# Nanobody variants against a Methanosalsum UspA domain protein

The target was a UspA domain protein from Methanosalsum.

Target sequence: MEKSFFKKIVIATDGSDNSKYAVETGIKIAGSMGASVDAVHVIHAAWETEVDSELRDEAEKIVGYVEEKGNKENVSVEGVILIGNPAEMLIDYAQKKDADLIVMGTKGMSGIKRFMLGSVAENVVRHSKKPVMVVPKI

Starting nanobody (VHH), numbered sequentially along the chain: QVQLVETGGGLVQAGGSLRLSCATSGFISDILREGWYRQAPGKERELVASIIFGDTPKYADSVKGRFTISRDNAKNTISLEMNSLKPDDTAVYYCNILDFRRRLKSNWGQGTQVTVSS

This is the structural model for those sequences.
């Protein structure tokens, strides 16, 4: 058996169809390397009191999707819900957990056929001290 | 249950210094954010200084260079060292902890009054 050099991968997800391509790619990478996954969703809010029950329920569904994907692929996935600026929280979380890789998607195409790097992904790529993989929509 | 107790407030002359302390007790598993907030009469509560994930301090622009936040893990305390105090710093100061494994439950202390006279 090959020895893994990656131990922890952070998969960032907002529950969008675009992020699901990043989830699938991240899970496959983790499975091939024997890495564990933290599936991170950031609720964009300054205060926890700004997060109502619908936002919390949606966040649970978003990270739960990745946990289910991991179970099907025999990959350890822990769902994590954060509050704050999405790029800042993803960068800080990956640093705190000493992640080996951040996997995230691009901004979705909203009826326009072009690809854009969203502001969260741009800031993470620009400021992360950890490797970042940006996975486009097919 | 987490309990937070602030100490160190009081009356000080402009240009002076104070050190606030927040004693934490109870079970805390995973801290997302911990810090100091303040509320002046007639104003909304605002962030003063916070520690993200135990080691990334952030400060409001109005206090940068004058205030320093720190955590003592051995004593379970969060401190705010306030230097070069101004009358505009007059407020009730609260400490706060947000635990991301406990359904993002926020924990607040009772507050300590800081009054800066000219």
């Amino acid at each position: 058996m090959e020895k893994s050099f990656f131990k922890k991968i952070v998969i960032a997800t907002d529950g969008s169809d675009n992020s699901k391509y990043a989830v699938e790619t991240g899970i496959k990478i983790a499975g091939s390397m024997g890495a564990s996954v933290d599936a991170v969703h950031v609720i964009h809010a300054a205060w926890e009191t700004e997060v109502d029950s619908e936002l919390r329920d949606e966040a649970e569904k978003i990270v739960g999707y990745v946990e289910e994907k991991g179970n099907k692929e025999n990959v350890s996935v822990e769902g994590v819900i954060l509050i704050g600026n999405p790029a800042e929280m993803l960068i800080d979380y990956a640093q705190k957990k000493d992640a080996d890789l951040i996997v995230m998607g691009t901004k979705g195409m909203s009826g326009i056929k072009r690809f854009m790097l969203g502001s969260v992904a741009e800031n993470v790529v620009r400021h992360s001290k950890k490797p970042v993989m940006v996975v486009p929509k097919i | 249950q987490v309990q937070l107790v602030e100490t160190g407030g009081g009356l000080v002359q402009a240009g002076g210094s104070l050190r606030l302390s927040c004693a934490t007790s109870g079970f805390i598993s995973d801290i997302l954010r911990e810090g100091w907030y303040r509320q002046a009469p007639g104003k909304e509560r605002e962030l003063v200084a916070s520690i993200i994930f135990g080691d990334t301090p952030k400060y409001a622009d109005s206090v940068k260079g004058r205030f320093t936040i720190s955590r003592d893990n051995a004593k379970n305390t969060i401190s705010l060292e306030m230097n070069s105090l101004k009358p505009d710093d007059t407020a009730v100061y609260y400490c706060n902890i947000l635990d991301f494994r406990r359904r993002l439950k926020s924990n607040w202390g009772q507050g300590t009054q800081v009054t800066v006279s000219s």

Every structure here, and every gain, loss or tie, was computed rather than measured.

## CDR3 and the target strand

Ser106Gly, in the binder's CDR3, was predicted to diminish binding. The serine had only grazed target Glu48, and the variant could not be placed reliably on the target. So faint a contact hardly explained the loss.

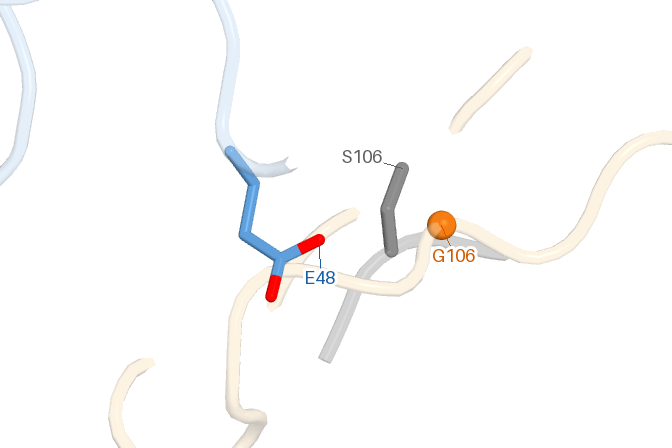
Ser106Gly overlaid on the earlier pose near target Glu48, with the old side chain in gray, the new in orange and target residues in blue. Dashes in these pictures mark polar contacts in a single prediction; the text goes by what most predictions agree on, which may be fewer bonds.

Leu104Pro also underperformed in silico. The leucine had rested against Ile81 and Ile83 on a target strand, and with proline the pose became uncertain. Proline restricts the backbone, which may not have suited the loop as it then stood.

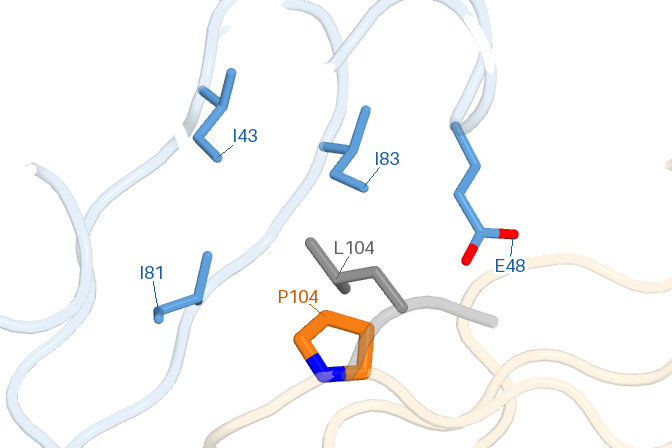
Leu104Pro with target Ile43, Glu48, Ile81 and Ile83.

Phe100Tyr was predicted to boost binding and became the working design. Phenylalanine had lain against target Val80 and Leu82. Tyrosine kept both contacts, reached Tyr93 and hydrogen-bonded to Lys97. The added hydroxyl probably suited a site where a hydrophobic strand meets the polar side chains of a helix.

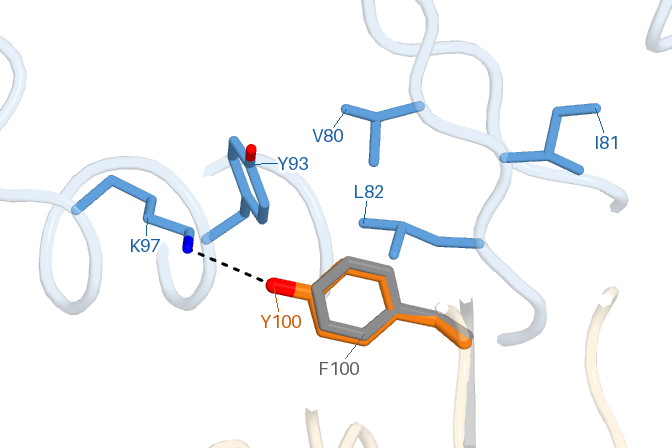
Phe100Tyr with target Val80, Ile81, Leu82, Tyr93 and Lys97.

## Across the three CDRs

Ile52Phe and Phe53Trp in CDR2, together with Ser106Asp, gave a poorer predicted binder with no dependable pose. Ile52 had brushed target Met89 and Asp92, while Phe53 had nestled among Leu82, Asp92, Tyr93 and Lys96. Binder Ser106 now hydrogen-bonded to target Glu48 in the working design. Larger rings may have crowded the helix, or aspartate may have repelled Glu48.

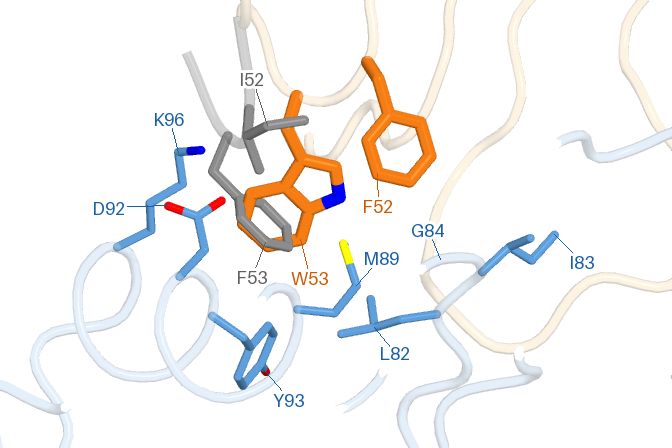
Phe53Trp and Ile52Phe with target residues including Leu82, Met89, Asp92, Tyr93 and Lys96.

Ser106Gly, tried on the Tyr100 background, scored far below the working design and left the pose unresolved. Glycine could not supply the serine's side-chain hydrogen bond to target Glu48, which may have mattered in this version of the loop.

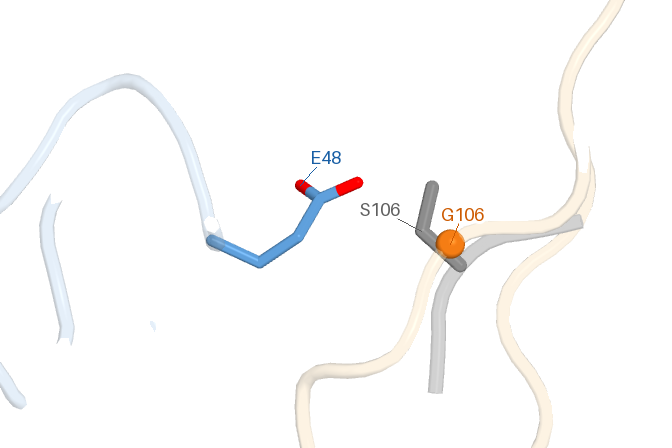
Ser106Gly overlaid on the earlier pose beside target Glu48.

With Leu32Phe in CDR1 and Arg103Lys in CDR3, predicted affinity stayed about level, and neither was kept. Position 32 lost its contact with target Leu82, but lysine preserved the salt bridge to Glu60 and also leaned against that residue. Binder Asp30 gained a salt bridge to target Lys97, so gains and losses may have cancelled.

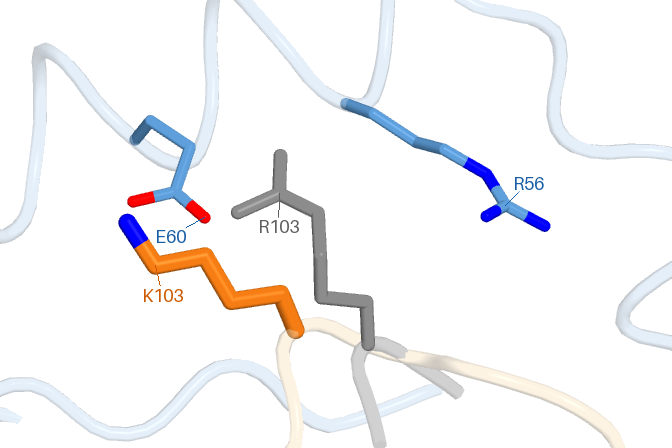
Arg103Lys with target Arg56 and Glu60.

Phe53Ile, Lys58His and Arg101Tyr together sent predicted affinity sharply down, and no reliable pose emerged. Lys58 had been only marginally in touch with target Glu88 and Asp92. Arg101 had formed a salt bridge with target Glu78, though close to the like-charged Lys97. Losing the broad contact of the Phe53 ring was a plausible cause, but it was not tested alone.

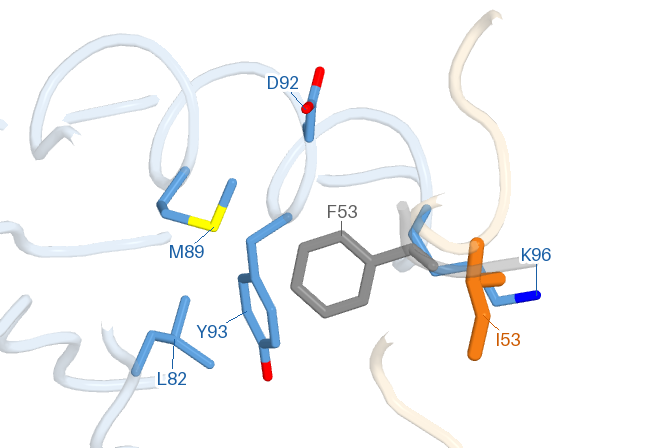
Phe53Ile overlaid on the earlier pose among target Leu82, Met89, Asp92, Tyr93 and Lys96.

Leu32Phe, Ile52Met and Arg101Gln made a much poorer predicted binder, again without a trustworthy pose. The mutations altered the contact with target Leu82, the light touch on Met89 and Asp92, and the bridge to Glu78, respectively. Leu32Phe had been tolerated in another combination, which cast some suspicion on the other two.

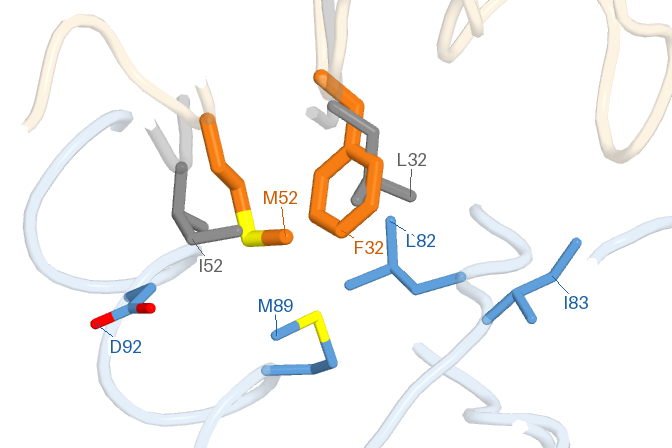
Leu32Phe and Ile52Met with target Leu82, Ile83, Met89 and Asp92.

## The CDR3 backbone

Leu104Pro, now on the Tyr100 background, scored below the working design. The leucine had spanned target Ile81, Leu82 and Ile83. As before, proline alone left the binding pose in doubt.

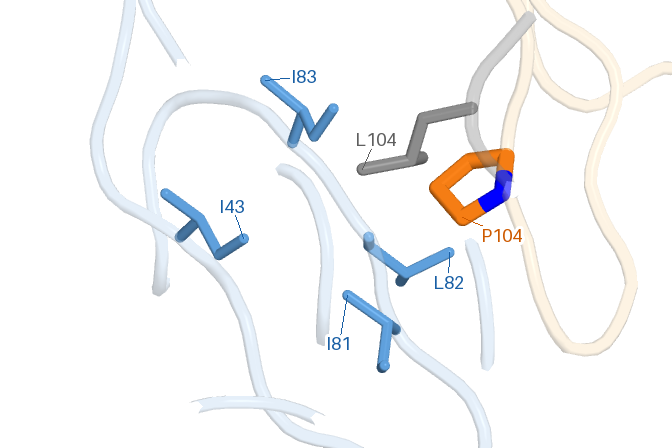
Leu104Pro with target Ile43, Ile81, Leu82 and Ile83.

Arg101Gly, Leu104Pro and Ser106Gly in combination outperformed the working design in silico by a wide margin, and all three were carried forward. Gly101 gave up the bridge to target Glu78, shed the charge near Lys97 and formed a backbone-to-backbone hydrogen bond with Ile81. Pro104 lay against target Ile81 and Ile83, and its backbone hydrogen-bonded to target Arg56. Gly106 kept only a faint contact with Glu48.

Elsewhere, binder Leu32 reached target Met89, Leu98 reached Ile83 and Tyr100 settled against Lys97, while Phe53 lost its backbone hydrogen bond to Lys96. Two of these mutations had each been unfavorable alone, so their effects seemed to depend on the rest of the loop. Glycine's flexibility may have let CDR3 fit the strand in a shape that accommodated proline, but Arg101Gly was never tested by itself.

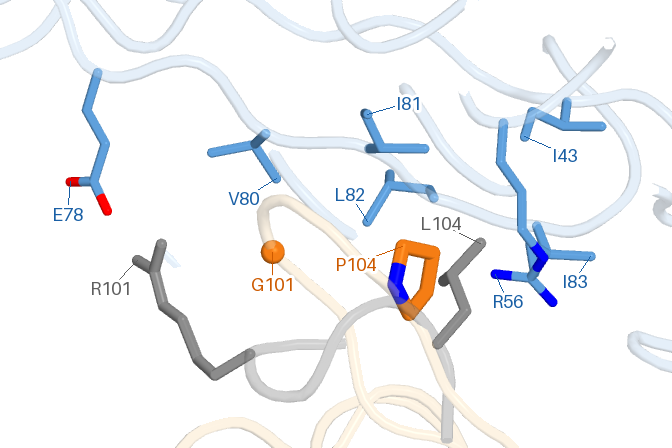
Leu104Pro and Arg101Gly with target residues including Arg56, Glu78, Ile81 and Ile83.

## CDR2 and the rim of the interface

Asp55Thr left predicted binding essentially unchanged and was not adopted. Neither side chain at this CDR2 position made a lasting contact with the target. Binder Ile52 drew closer to target Asp92, to no evident benefit.

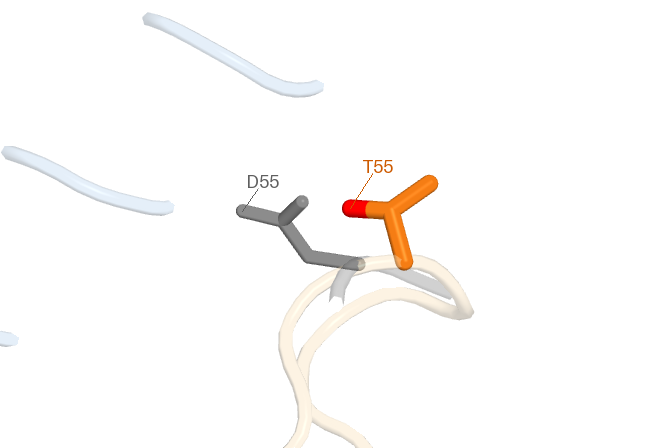
Asp55Thr, with no target residue near enough to draw.

Lys58Asn scored about even with the working design, which stayed as it was. The lysine had bridged to target Glu88 in the starting design but had no steady partner at this stage, and asparagine found none either.

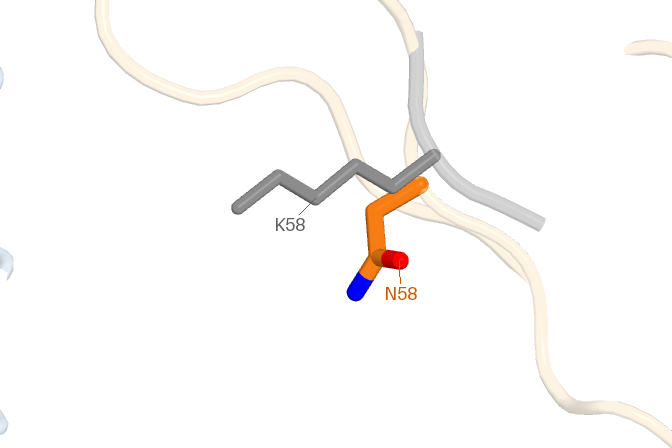
Lys58Asn, with no target residue within drawing range.

Arg33Lys with Gly106Arg was predicted to diminish binding greatly. Binder Arg33 had formed a salt bridge with target Glu48, whereas lysine paired with Glu88 and Asp92 in a shifted pose. Arg106 hydrogen-bonded to the backbone of target Ala46 and Ile83, and CDR1 gained contacts with Asp92, Tyr93 and Lys96. However, binder Leu32 left Met89, Phe53 left Asp92 and framework Tyr37 left Trp47. The new contacts apparently could not make up for the displaced ones.

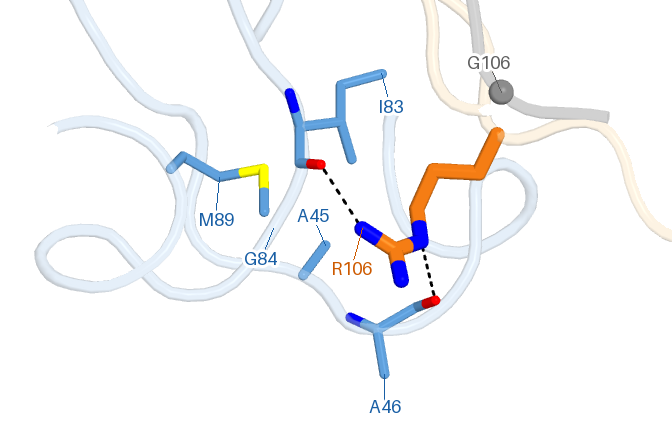
Gly106Arg, with the old binder overlaid on the new pose, near target Ala45, Ala46, Ile83, Gly84 and Met89.

Asp30Thr, in CDR1, made no real difference in silico and was set aside. The aspartate had just skimmed target Lys97, and threonine made no persistent contact, suggesting that this position contributed little.

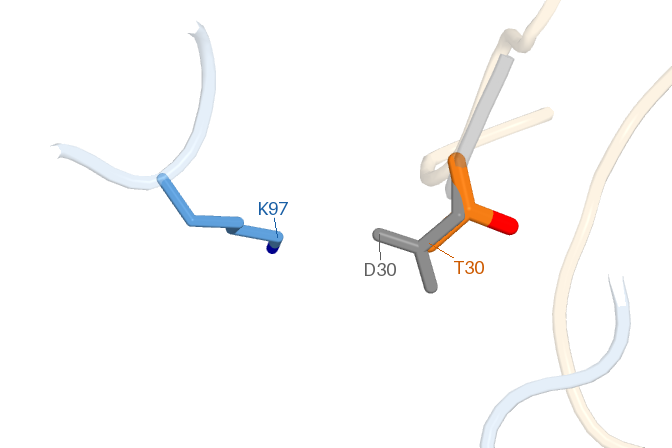
Asp30Thr beside target Lys97.

Thr56Arg and Pro57Ile, both in CDR2, raised predicted affinity, and this variant became the working design. Neither original residue had held a steady contact. The binder's new Arg56 lay against target Asp92 and formed a salt bridge with it, and Ile52 also closed on Asp92. A long, positive side chain plausibly suited this acidic spot on the helix. Ile57 stayed clear of the target, although it may have helped by changing the loop's shape.

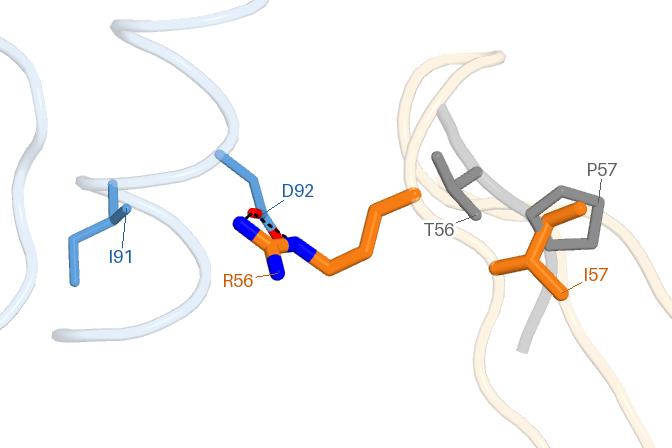
Thr56Arg and Pro57Ile with target Ile91 and Asp92.

## Contacts with the target helices

When Phe53Leu was paired with Arg56Thr, predicted affinity fell steeply. Leucine still touched target Asp92 and Lys96 and gained a backbone hydrogen bond to Lys96, but it lost the ring's contacts with Leu82 and Tyr93. Threonine forfeited the Asp92 salt bridge. In CDR3, Arg102 lost its bridge to target Glu60 and Arg103 no longer pressed against that residue, hinting that the disturbance spread across the interface.

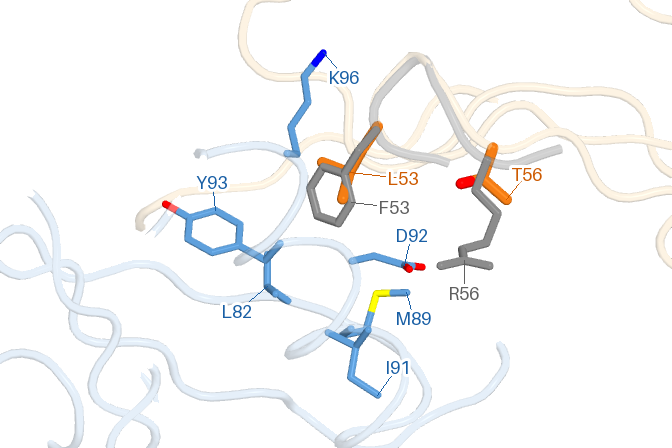
Phe53Leu and Arg56Thr with target residues including Leu82, Asp92, Tyr93 and Lys96.

Leu32Ile, Arg33Gln and Phe53Tyr underperformed badly in silico, with no convincing pose. Leu32 had covered target Leu82 and Met89, Arg33 had bridged to Glu48, and Phe53 had filled the site between Leu82 and the helix. Altered branching, a lost charge or an extra hydroxyl could each have been responsible.

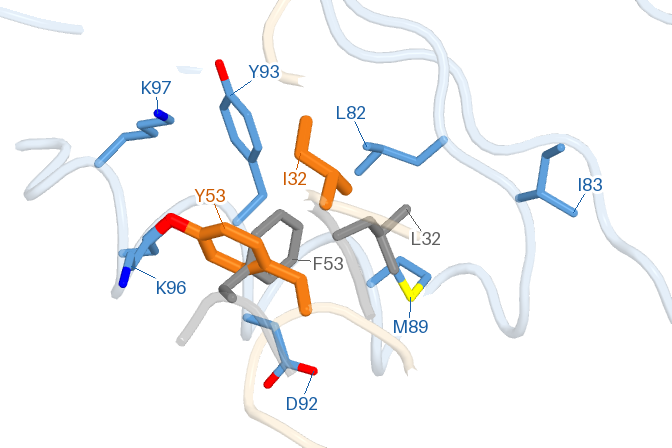
Phe53Tyr and Leu32Ile with target residues including Leu82, Met89, Asp92, Tyr93 and Lys96.

Ile52Ser, Arg102Trp and Pro104Glu scored far below the working design and could not be positioned with any certainty. Ile52 had touched target Asp92, Arg102 had bridged to Glu60 and Glu67, and Pro104 had sat on Ile81 and Ile83. Removing a positive charge from the acidic helix and putting a negative one by the isoleucines both seemed poor matches, though their shares could not be separated.

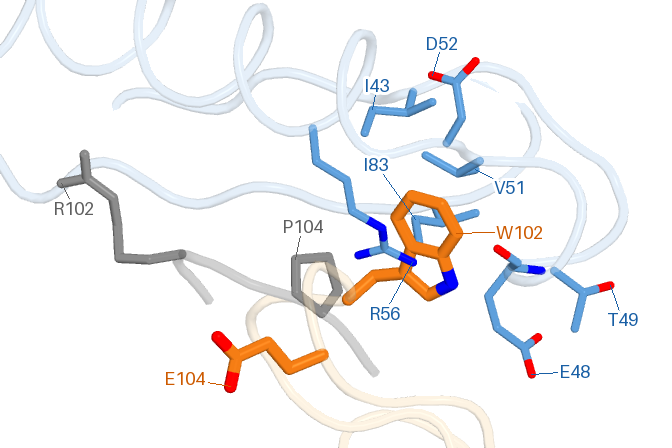
Arg102Trp and Pro104Glu overlaid on the earlier pose near target residues including Glu48, Asp52, Arg56 and Ile83.

## What the target favored

The best design overall carried Thr56Arg, Pro57Ile, Phe100Tyr, Arg101Gly, Leu104Pro and Ser106Gly. It was a far better predicted binder than the starting nanobody, and its interface was modelled with confidence.

Final sequence: QVQLVETGGGLVQAGGSLRLSCATSGFISDILREGWYRQAPGKERELVASIIFGDRIKYADSVKGRFTISRDNAKNTISLEMNSLKPDDTAVYYCNILDYGRRPKGNWGQGTQVTVSS

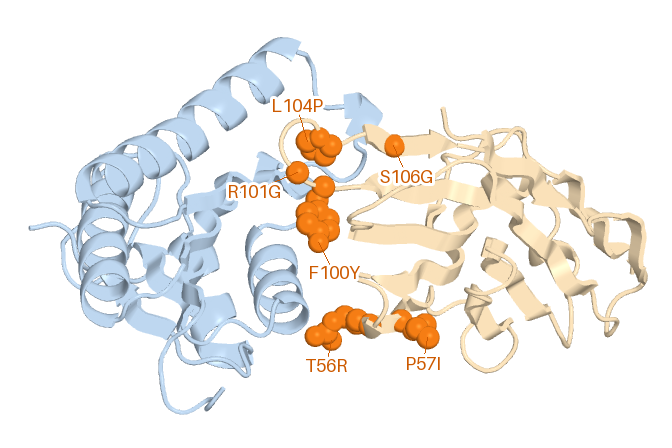
The whole final complex, with the target in pale blue, the binder in pale orange and side chains that differ from the start as orange spheres.

The predictions favored hydrophobic cover for the target strand from Val80 to Ile83, supplied by binder Leu32, Phe53, Leu98, Tyr100 and Pro104. Tyrosine at 100, which also hydrogen-bonded to target Lys97, was the only gain traced to a single mutation. Gly101, Pro104 and Gly106 were favored as a set, with the Gly101 backbone bonded to target Ile81. Binder framework residues Tyr37, Arg45 and Trp108 rested against target Trp47.

Around this core, the models favored positive side chains facing the target's acidic residues. Binder Arg33 paired with Glu48, Arg56 with Asp92, Arg102 with Glu60 and Glu67, and Arg103 with Asp57 and Glu60. Lysine appeared acceptable at 103. Binder Lys58 bridged to Glu88 again in the final model, but positions 30, 55 and 58 had all tolerated a substitution.

The predictions argued against introducing Pro104 or Gly106 alone while Arg101 remained. Every variant that replaced binder Phe53, Ile52 or Arg33 also fared worse, though always alongside other mutations. On this evidence, the predictions favored keeping those residues and the arginines facing acidic patches, and avoiding new contacts that came at the price of shifting the pose.